# Mutations in a minibinder against a Priestia DUF4352 protein

The site on this target, a DUF4352 domain-containing protein from Priestia, is made largely of loop and mixes aromatic and aliphatic side chains with serines and acidic residues. The chemical problem is to cover nonpolar surface while leaving the polar groups among it with partners, whether from the binder or from water. The binder is a helical protein of 91 residues.

Target sequence: MAPVSRVAQEDETDDRLAFGERSKHGQYYVSTTDAQFYPVKGAKQVNTQYIVVSVQFQRTPNEHSTVVLNDTTFTLQDTVTHQTYEPSDGGNLEMETPYILWTAFSSPSLSDDEPINLDVAFRIPKKANHTYNLLITQQSERADVFKFEEAKQNY

Starting binder sequence: SEEERKREEKVEKLRQAVVILMSSGLKGEKRRENINYFVKVVAKVFGIDEEKYAKEVFEVFEKQISGEEELDKDELVEKLLKIAYKVKAEQ

This is the structural model for those sequences.
Amino acid sequence: MAPVSRVAQEDETDDRLAFGERSKHGQYYVSTTDAQFYPVKGAKQVNTQYIVVSVQFQRTPNEHSTVVLNDTTFTLQDTVTHQTYEPSDGGNLEMETPYILWTAFSSPSLSDDEPINLDVAFRIPKKANHTYNLLITQQSERADVFKFEEAKQNY
Amino acid sequence: SEEERKREEKVEKLRQAVVILMSSGLKGEKRRENINYFVKVVAKVFGIDEEKYAKEVFEVFEKQISGEEELDKDELVEKLLKIAYKVKAEQ
């Protein structure tokens, strides 16, 4: 009896980038390294929470000039509802977590080959078993899509 | 050890913040705002008095800006770290 043919697996067509996988944006690489959920400080009953995504930027090996990152935008996308979210200033987050938020610094840039690490916070509805993508866009180009295999709950 | 690991994480966070500050190229009010945010982050990471840390940090950056001192990234990290430990020891 001959063995049956293998069934094609749909998960092999996933083009989203996992933690640590780099996307090249001309003069630099970008990757995500971590994602964690945090409560909203000071609210007794809220139906929202923060997700904080850690992002790393590094100048490409052949780039010798300062690379300005201010044309980079971040969008969080809920994969279940398709709702998108813009970065939060993390106003009710920072007292409990010492993040270096993208939204708090003006004009971050890469002035050498050392990577920089920044955090991007989003305030989102609490949803059980939802997963998210981070979309990173340079200027008007297509967004790179970063998936979160697991985001750690810190409360 | 776990204590060494935690200390290394704090130092790394300070270093990352210094790298961001040195790469900005901003002047005037925007530079001051970034330095204030740096102070807030580091003071929280090291559990130190924000106002005391700010005072010494701004003195370092004023000398850097005026050209009285010209510290590279590693020298600046070392100096700002020493100030953080000094402030911590005083509380």

No binder here has been made or assayed, and all structures and outcomes are computed. At the start, the binder's first helix lies against target I100, F105, S109 and the stretch from E114 to L118, while its second helix spans the region from M95 to F105. Each design is built on, and compared with, the best so far, called the working design.

1. With K13F/V19L, predicted binding is stronger. Binder K13 packs against target I100, whereas F13 also covers P98 and Y99, a patch whose rings plausibly suit an aromatic partner better than a charged one. Binder L19 keeps the contact that valine made with target I116 and extends to E114. Elsewhere, binder N34 gains a hydrogen bond to target S106, and binder Y37 loses one to the backbone of target Y99. The contributions of the two mutations cannot be separated, and both enter the working design.

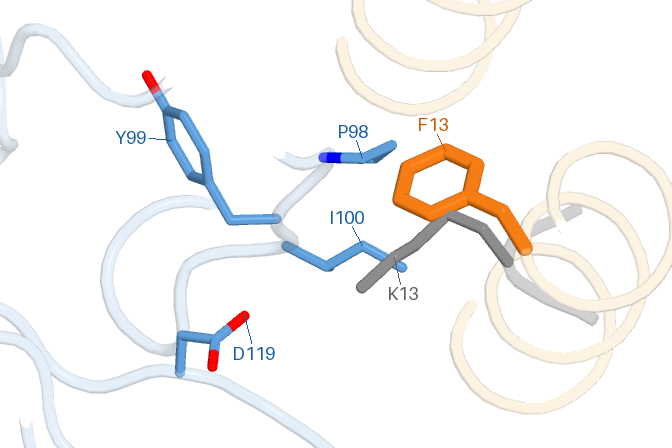
K13F beside target P98, Y99, I100 and D119, with the old side chain in gray, the new one in orange and target residues in blue. Dashes in these pictures mark polar contacts in a single prediction; the text goes by what most predictions agree on, which may be fewer bonds.

2. F13Y/S24D is expected to reduce affinity. Binder Y13 covers the same target residues as phenylalanine, P98 to I100, and binder D24, like the serine before it, only grazes the loop around target P108. Binder L21 loses its contact with target F105, and binder N34 a hydrogen bond to target S106. Placing a hydroxyl or a carboxylate near nonpolar surface may cost hydration without repaying it, but either mutation could be responsible. Neither is kept.

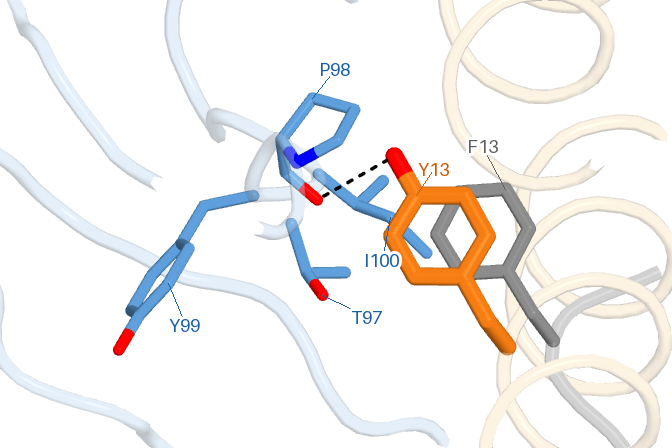
F13Y with target T97, P98, Y99 and I100.

3. Predicted binding is much weaker for L21E/S23K. In the working design, binder L21 rests on target F105, and binder S23 hydrogen-bonds with target S109 through both side chain and backbone. The variant has no reliably modelled pose, so its contacts are unknown. A charge beside an aromatic face could be unfavorable, as could a long lysine in place of a short hydroxyl that fits close to the loop. The pair is discarded.

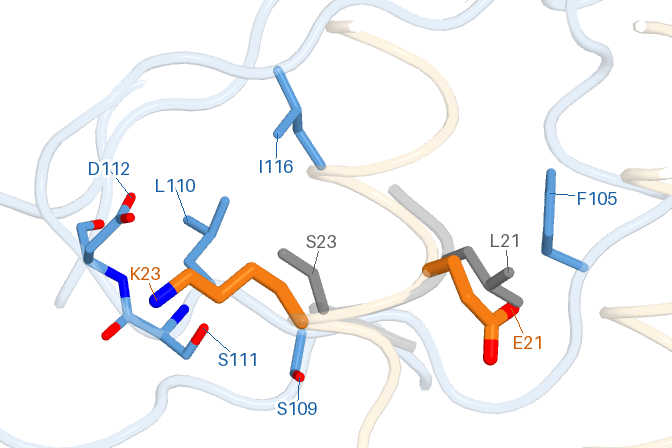
S23K and L21E, laid onto the earlier design's pose, with target F105, S109, L110, S111, D112 and I116.

4. N34H is predicted to be advantageous. Binder N34 packs on target F105 and hydrogen-bonds to the side chain and backbone of S106. Histidine retains the packing but shows neither bond in this model, and the contacts of binder L21 with target F105 and binder K30 with target S106 also lapse. These losses do not explain a gain; the flat imidazole may simply be a better neighbor for a phenyl ring. H34 joins the working design.

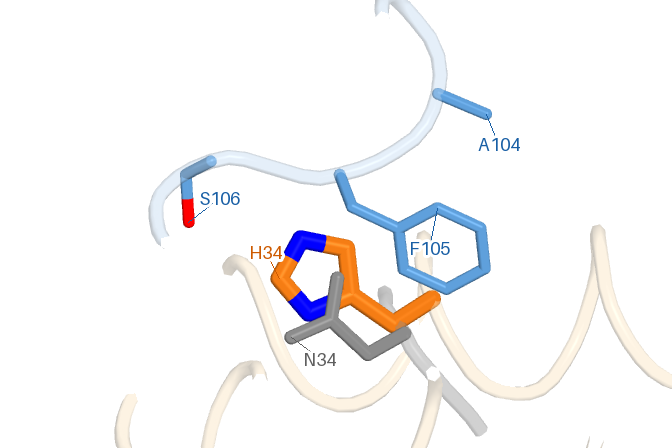
N34H next to target A104, F105 and S106.

5. Y37N greatly reduces predicted binding. Binder Y37 does two jobs, packing against target I100, A104 and F105 while hydrogen-bonding to the backbone of L101. The shorter asparagine finds the backbone of target A104 instead and gives up the packing. That bond, and a new one from the backbone of binder S24 to target S109, apparently cannot make up for what the tyrosine supplies. Y37 stays.

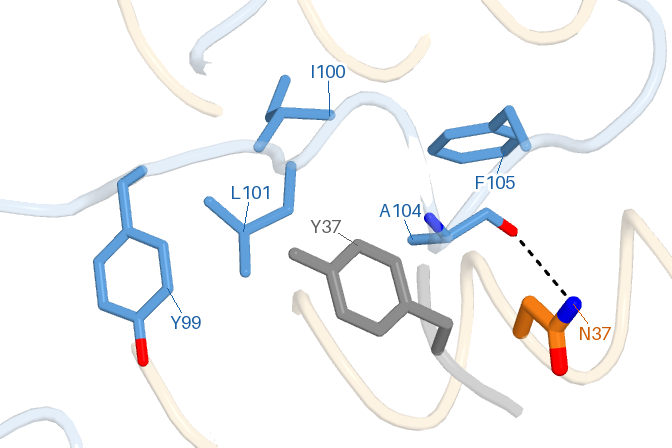
Y37N among target Y99, I100, L101, A104 and F105.

6. Y37L is predicted to be highly damaging, and the model no longer places the binder with any certainty. Leucine is nonpolar, but it has neither the flat face that binder Y37 presents to target I100, A104 and F105 nor a hydroxyl for the L101 backbone. Taken with asparagine, it suggests that neither polarity nor hydrophobicity alone is enough here. The working design keeps its tyrosine.

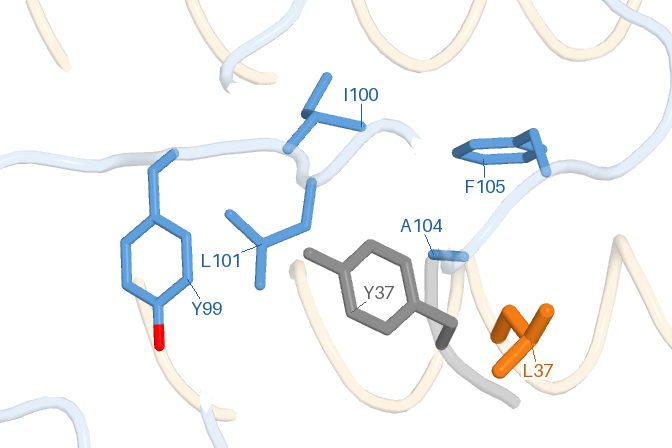
Y37L with target Y99 to L101, A104 and F105.

7. For Y37M/V45Y, predicted binding is again far weaker, and no dependable pose emerges. Methionine is long and flexible but lacks the ring and hydroxyl of binder Y37. At binder position 45, tyrosine puts a much larger group where valine meets target P98. The earlier results at position 37 make the lost tyrosine a likely cause, leaving the effect of V45Y unknown. Both mutations are dropped.

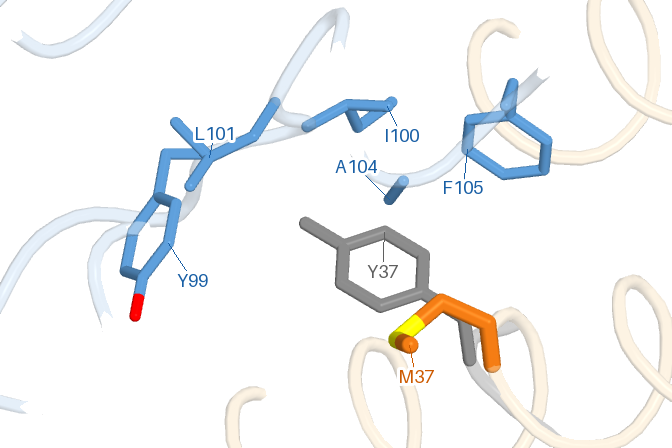
Y37M with target Y99, I100, L101, A104 and F105.

8. H34T is expected to reduce affinity sharply. Binder T34 still touches target F105, as histidine does, but binder Y37 loses its contact with target I100. The change in contacts is modest for so large an effect. Histidine and asparagine both end in planar polar groups, whereas threonine is short, branches close to the backbone and is less comfortable in a helix, any of which might matter. H34 is retained.

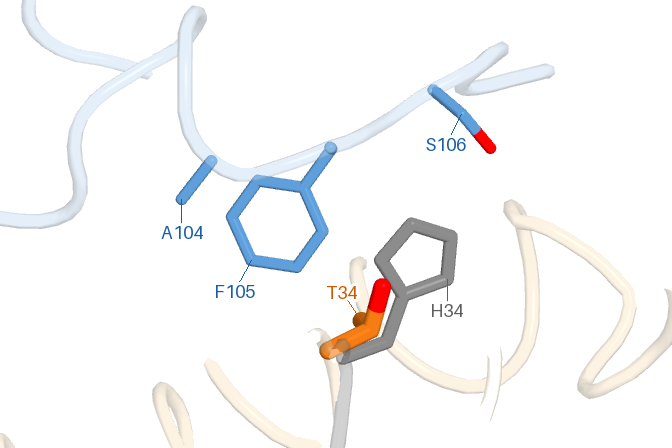
H34T beside target A104, F105 and S106.

9. With F13M/H34R, predicted binding is greatly reduced. The mutations remove the binder's phenyl ring from target P98, Y99 and I100 and its imidazole from target F105, and the resulting pose is too uncertain to interpret. Both replacements are flexible, and arginine adds length and charge, so either might fit less well than a compact ring. Neither is carried forward.

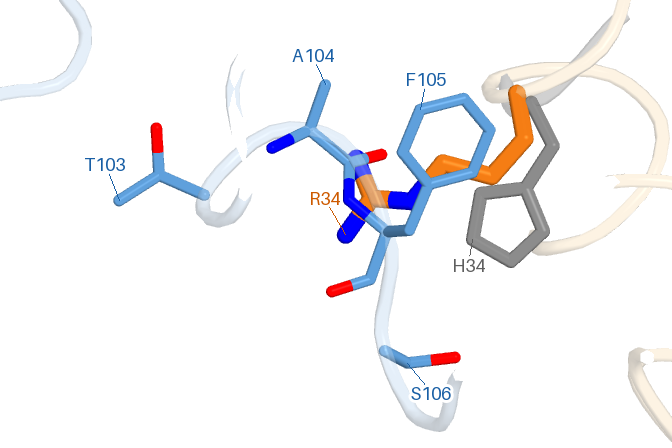
H34R, laid onto the earlier design's pose, with target T103, A104, F105 and S106.

10. F13V makes predicted binding much weaker. Binder V13 still reaches target P98 and I100 but no longer Y99. Binder L19 also loses target I116 and binder Y37 loses target I100, although binder Q16 gains packing on target N117. Because this is a single mutation, it shows that F13 matters in its own right, probably through its broad coverage of the patch and its help in seating neighboring side chains. The phenylalanine remains.

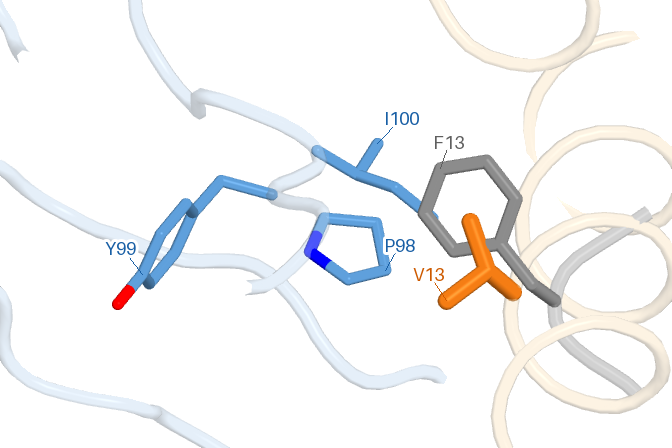
F13V against target P98, Y99 and I100.

11. R15V/H34I is predicted to be severely damaging, with no trustworthy pose. Valine cannot form the salt bridge that binder R15 makes with target E114. Isoleucine replaces the binder's imidazole at target F105 with a side chain that branches near the backbone, as threonine does. That resemblance is suggestive, but the loss cannot be assigned to one position. The working design is unchanged.

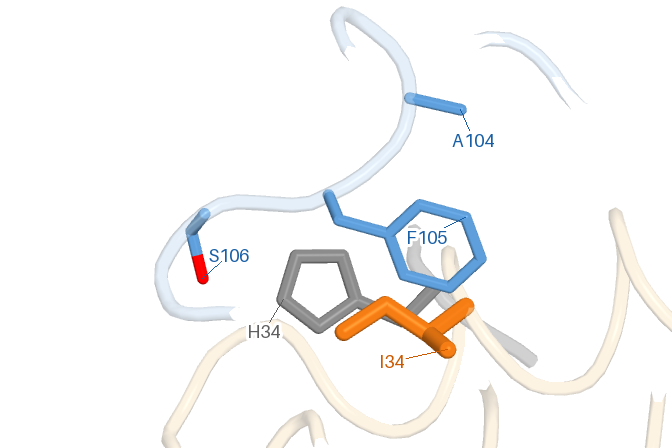
H34I with target A104, F105 and S106.

12. Q16I is expected to reduce affinity greatly. In the working design, binder Q16 hydrogen-bonds to the backbone of target P115 and to both backbone and side chain of N117. With isoleucine, the binder's placement becomes uncertain. An amide can both donate and accept hydrogen bonds, and a hydrocarbon in its place would probably screen these target groups from water while offering them no partner. Q16 is kept.

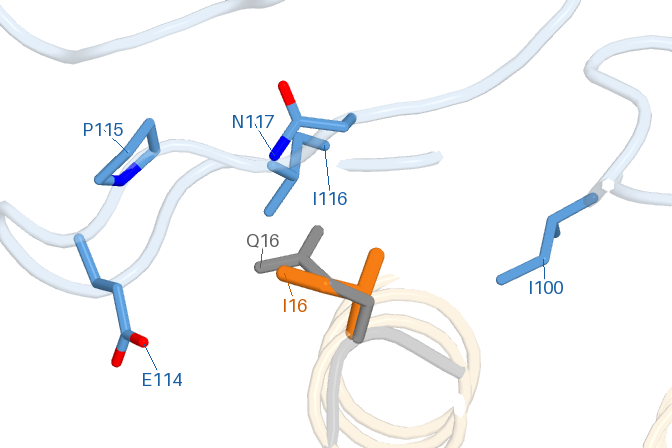
Q16I, laid onto the earlier design's pose, with target I100 and E114 to N117.

13. Predicted binding is improved by S24F. Binder S24 only skims target F105 to P108, whereas phenylalanine packs against W102, F105, P108 and L118. Binder I20 also gains a contact with target I116, and binder L19 one with target D112. The ring appears to fill a nonpolar hollow that serine leaves vacant, which would also make this an unpromising place for the aspartate of design 2. F24 becomes part of the working design.

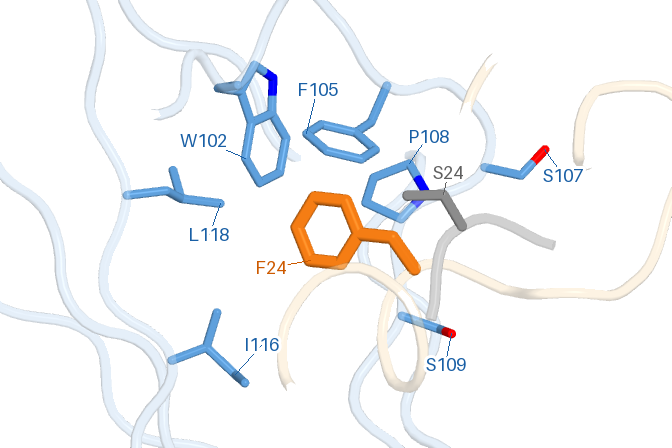
S24F among target W102, F105, S107, P108, S109, I116 and L118.

14. G28S/V45A is expected to enhance affinity. Binder G28, in a loop, has no consistent contact with the target, while serine there hydrogen-bonds to target S106. Binder A45 packs on target P98 just as valine does, and alanine is generally more favorable in a helix. The new bond, the smaller helical residue or both may account for the gain. The two mutations are carried forward together.

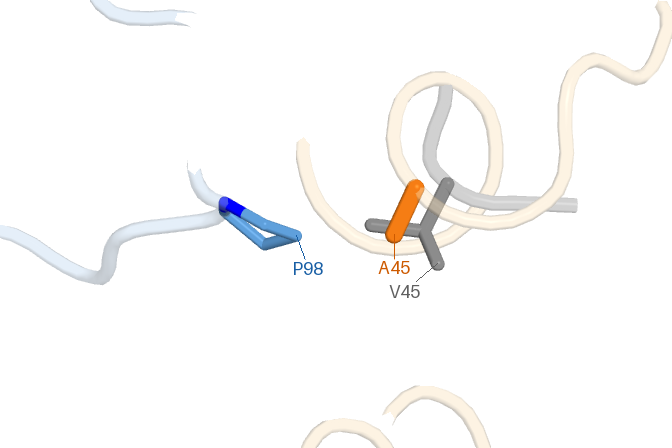
V45A beside target P98.

15. With R15F, predicted binding is reduced. Binder R15 forms a salt bridge with target E114, and F15 merely packs against that residue. Contact is preserved but charge pairing is not, and a phenyl ring is presumably a poor companion for a carboxylate. Phenylalanine thus seems useful only where the opposing surface suits it. The arginine stays.

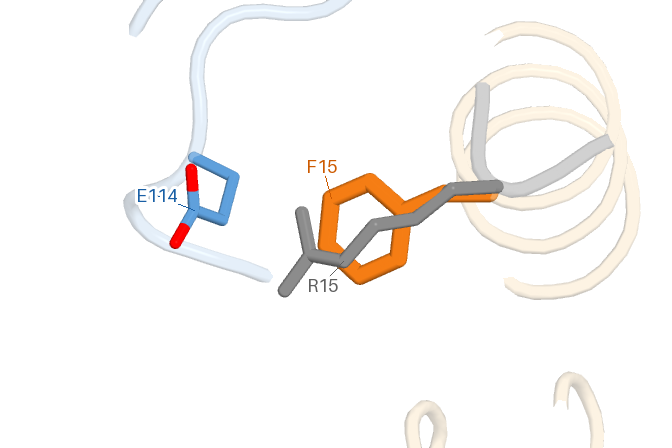
R15F with target E114.

16. I20V is predicted to be tolerated, with essentially no change in binding. Binder I20 packs on target I100, F105 and I116; valine, shorter by one carbon, keeps I100 and F105 but loses I116. That contact seems to add little, perhaps because binder F24 lies against the same target residue. With no clear gain, the working design retains I20.

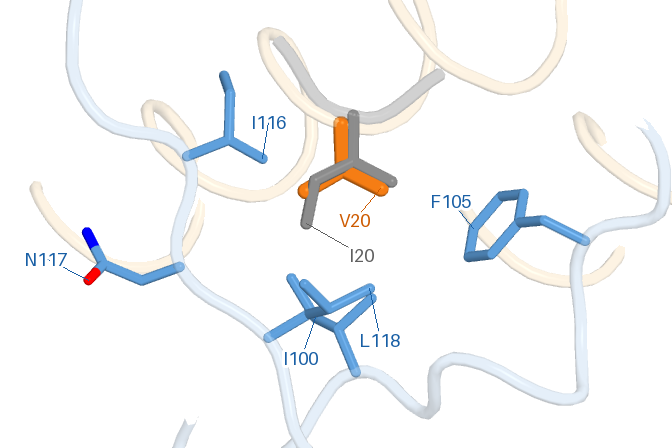
I20V with target I100, F105, I116, N117 and L118.

17. Predicted binding is far weaker for F13L/Q16F, and the model settles on no convincing pose. Leucine removes the binder's aromatic cover from target P98 to I100, and phenylalanine at binder position 16 cannot reproduce the hydrogen bonds to target N117. Each position has already proved sensitive to a single mutation, so both may contribute. The pair is not adopted.

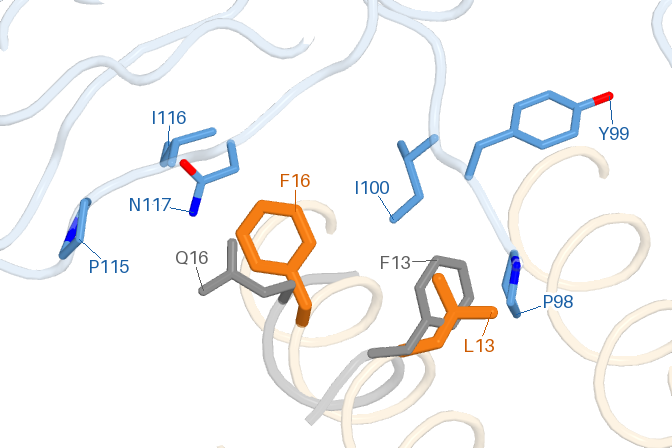
Q16F and F13L, laid onto the earlier design's pose, with target P98 to I100 and P115 to N117.

The best design overall is design 14, which carries K13F/V19L/S24F/G28S/N34H/V45A. Its predicted binding is much stronger than that of the starting binder, and its interface is modelled with confidence.

Final binder sequence: SEEERKREEKVEFLRQAVLILMSFGLKSEKRREHINYFVKVVAKAFGIDEEKYAKEVFEVFEKQISGEEELDKDELVEKLLKIAYKVKAEQ

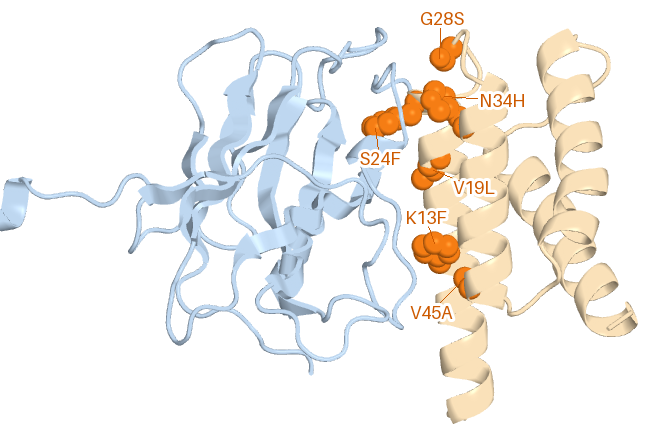
The final complex, with the target in pale blue, the binder in pale orange and the side chains that differ from the start as orange spheres.

For this target, the predictions favor rings on the nonpolar patches and matched polar groups beside them. On the binder's first helix, F13 covers target P98 to I100, and F24 occupies the hollow lined by target W102, F105, P108 and L118. On the second, Y37 combines packing with a hydrogen bond to the backbone of target L101. Histidine is the best residue tried at binder position 34, where it meets target F105 and, in the final model, also bonds to the S106 backbone. Binder position 20 accepts either isoleucine or valine.

Among the polar contacts, the predictions favor glutamine at binder position 16 for target N117 and arginine at 15 for target E114. Binder S23 and S28 hydrogen-bond to target S109 and S106, and binder K73 pairs with target D112 and E114, though none of these is varied alone; nor are binder L19 and A45. The changes to avoid are shrinking the side chain at binder position 13, replacing the tyrosine at 37, putting threonine at 34, and exchanging the polar residues at 15 and 16 for hydrocarbons. Paired mutations also caution against new charges at binder positions 21, 23 and 24.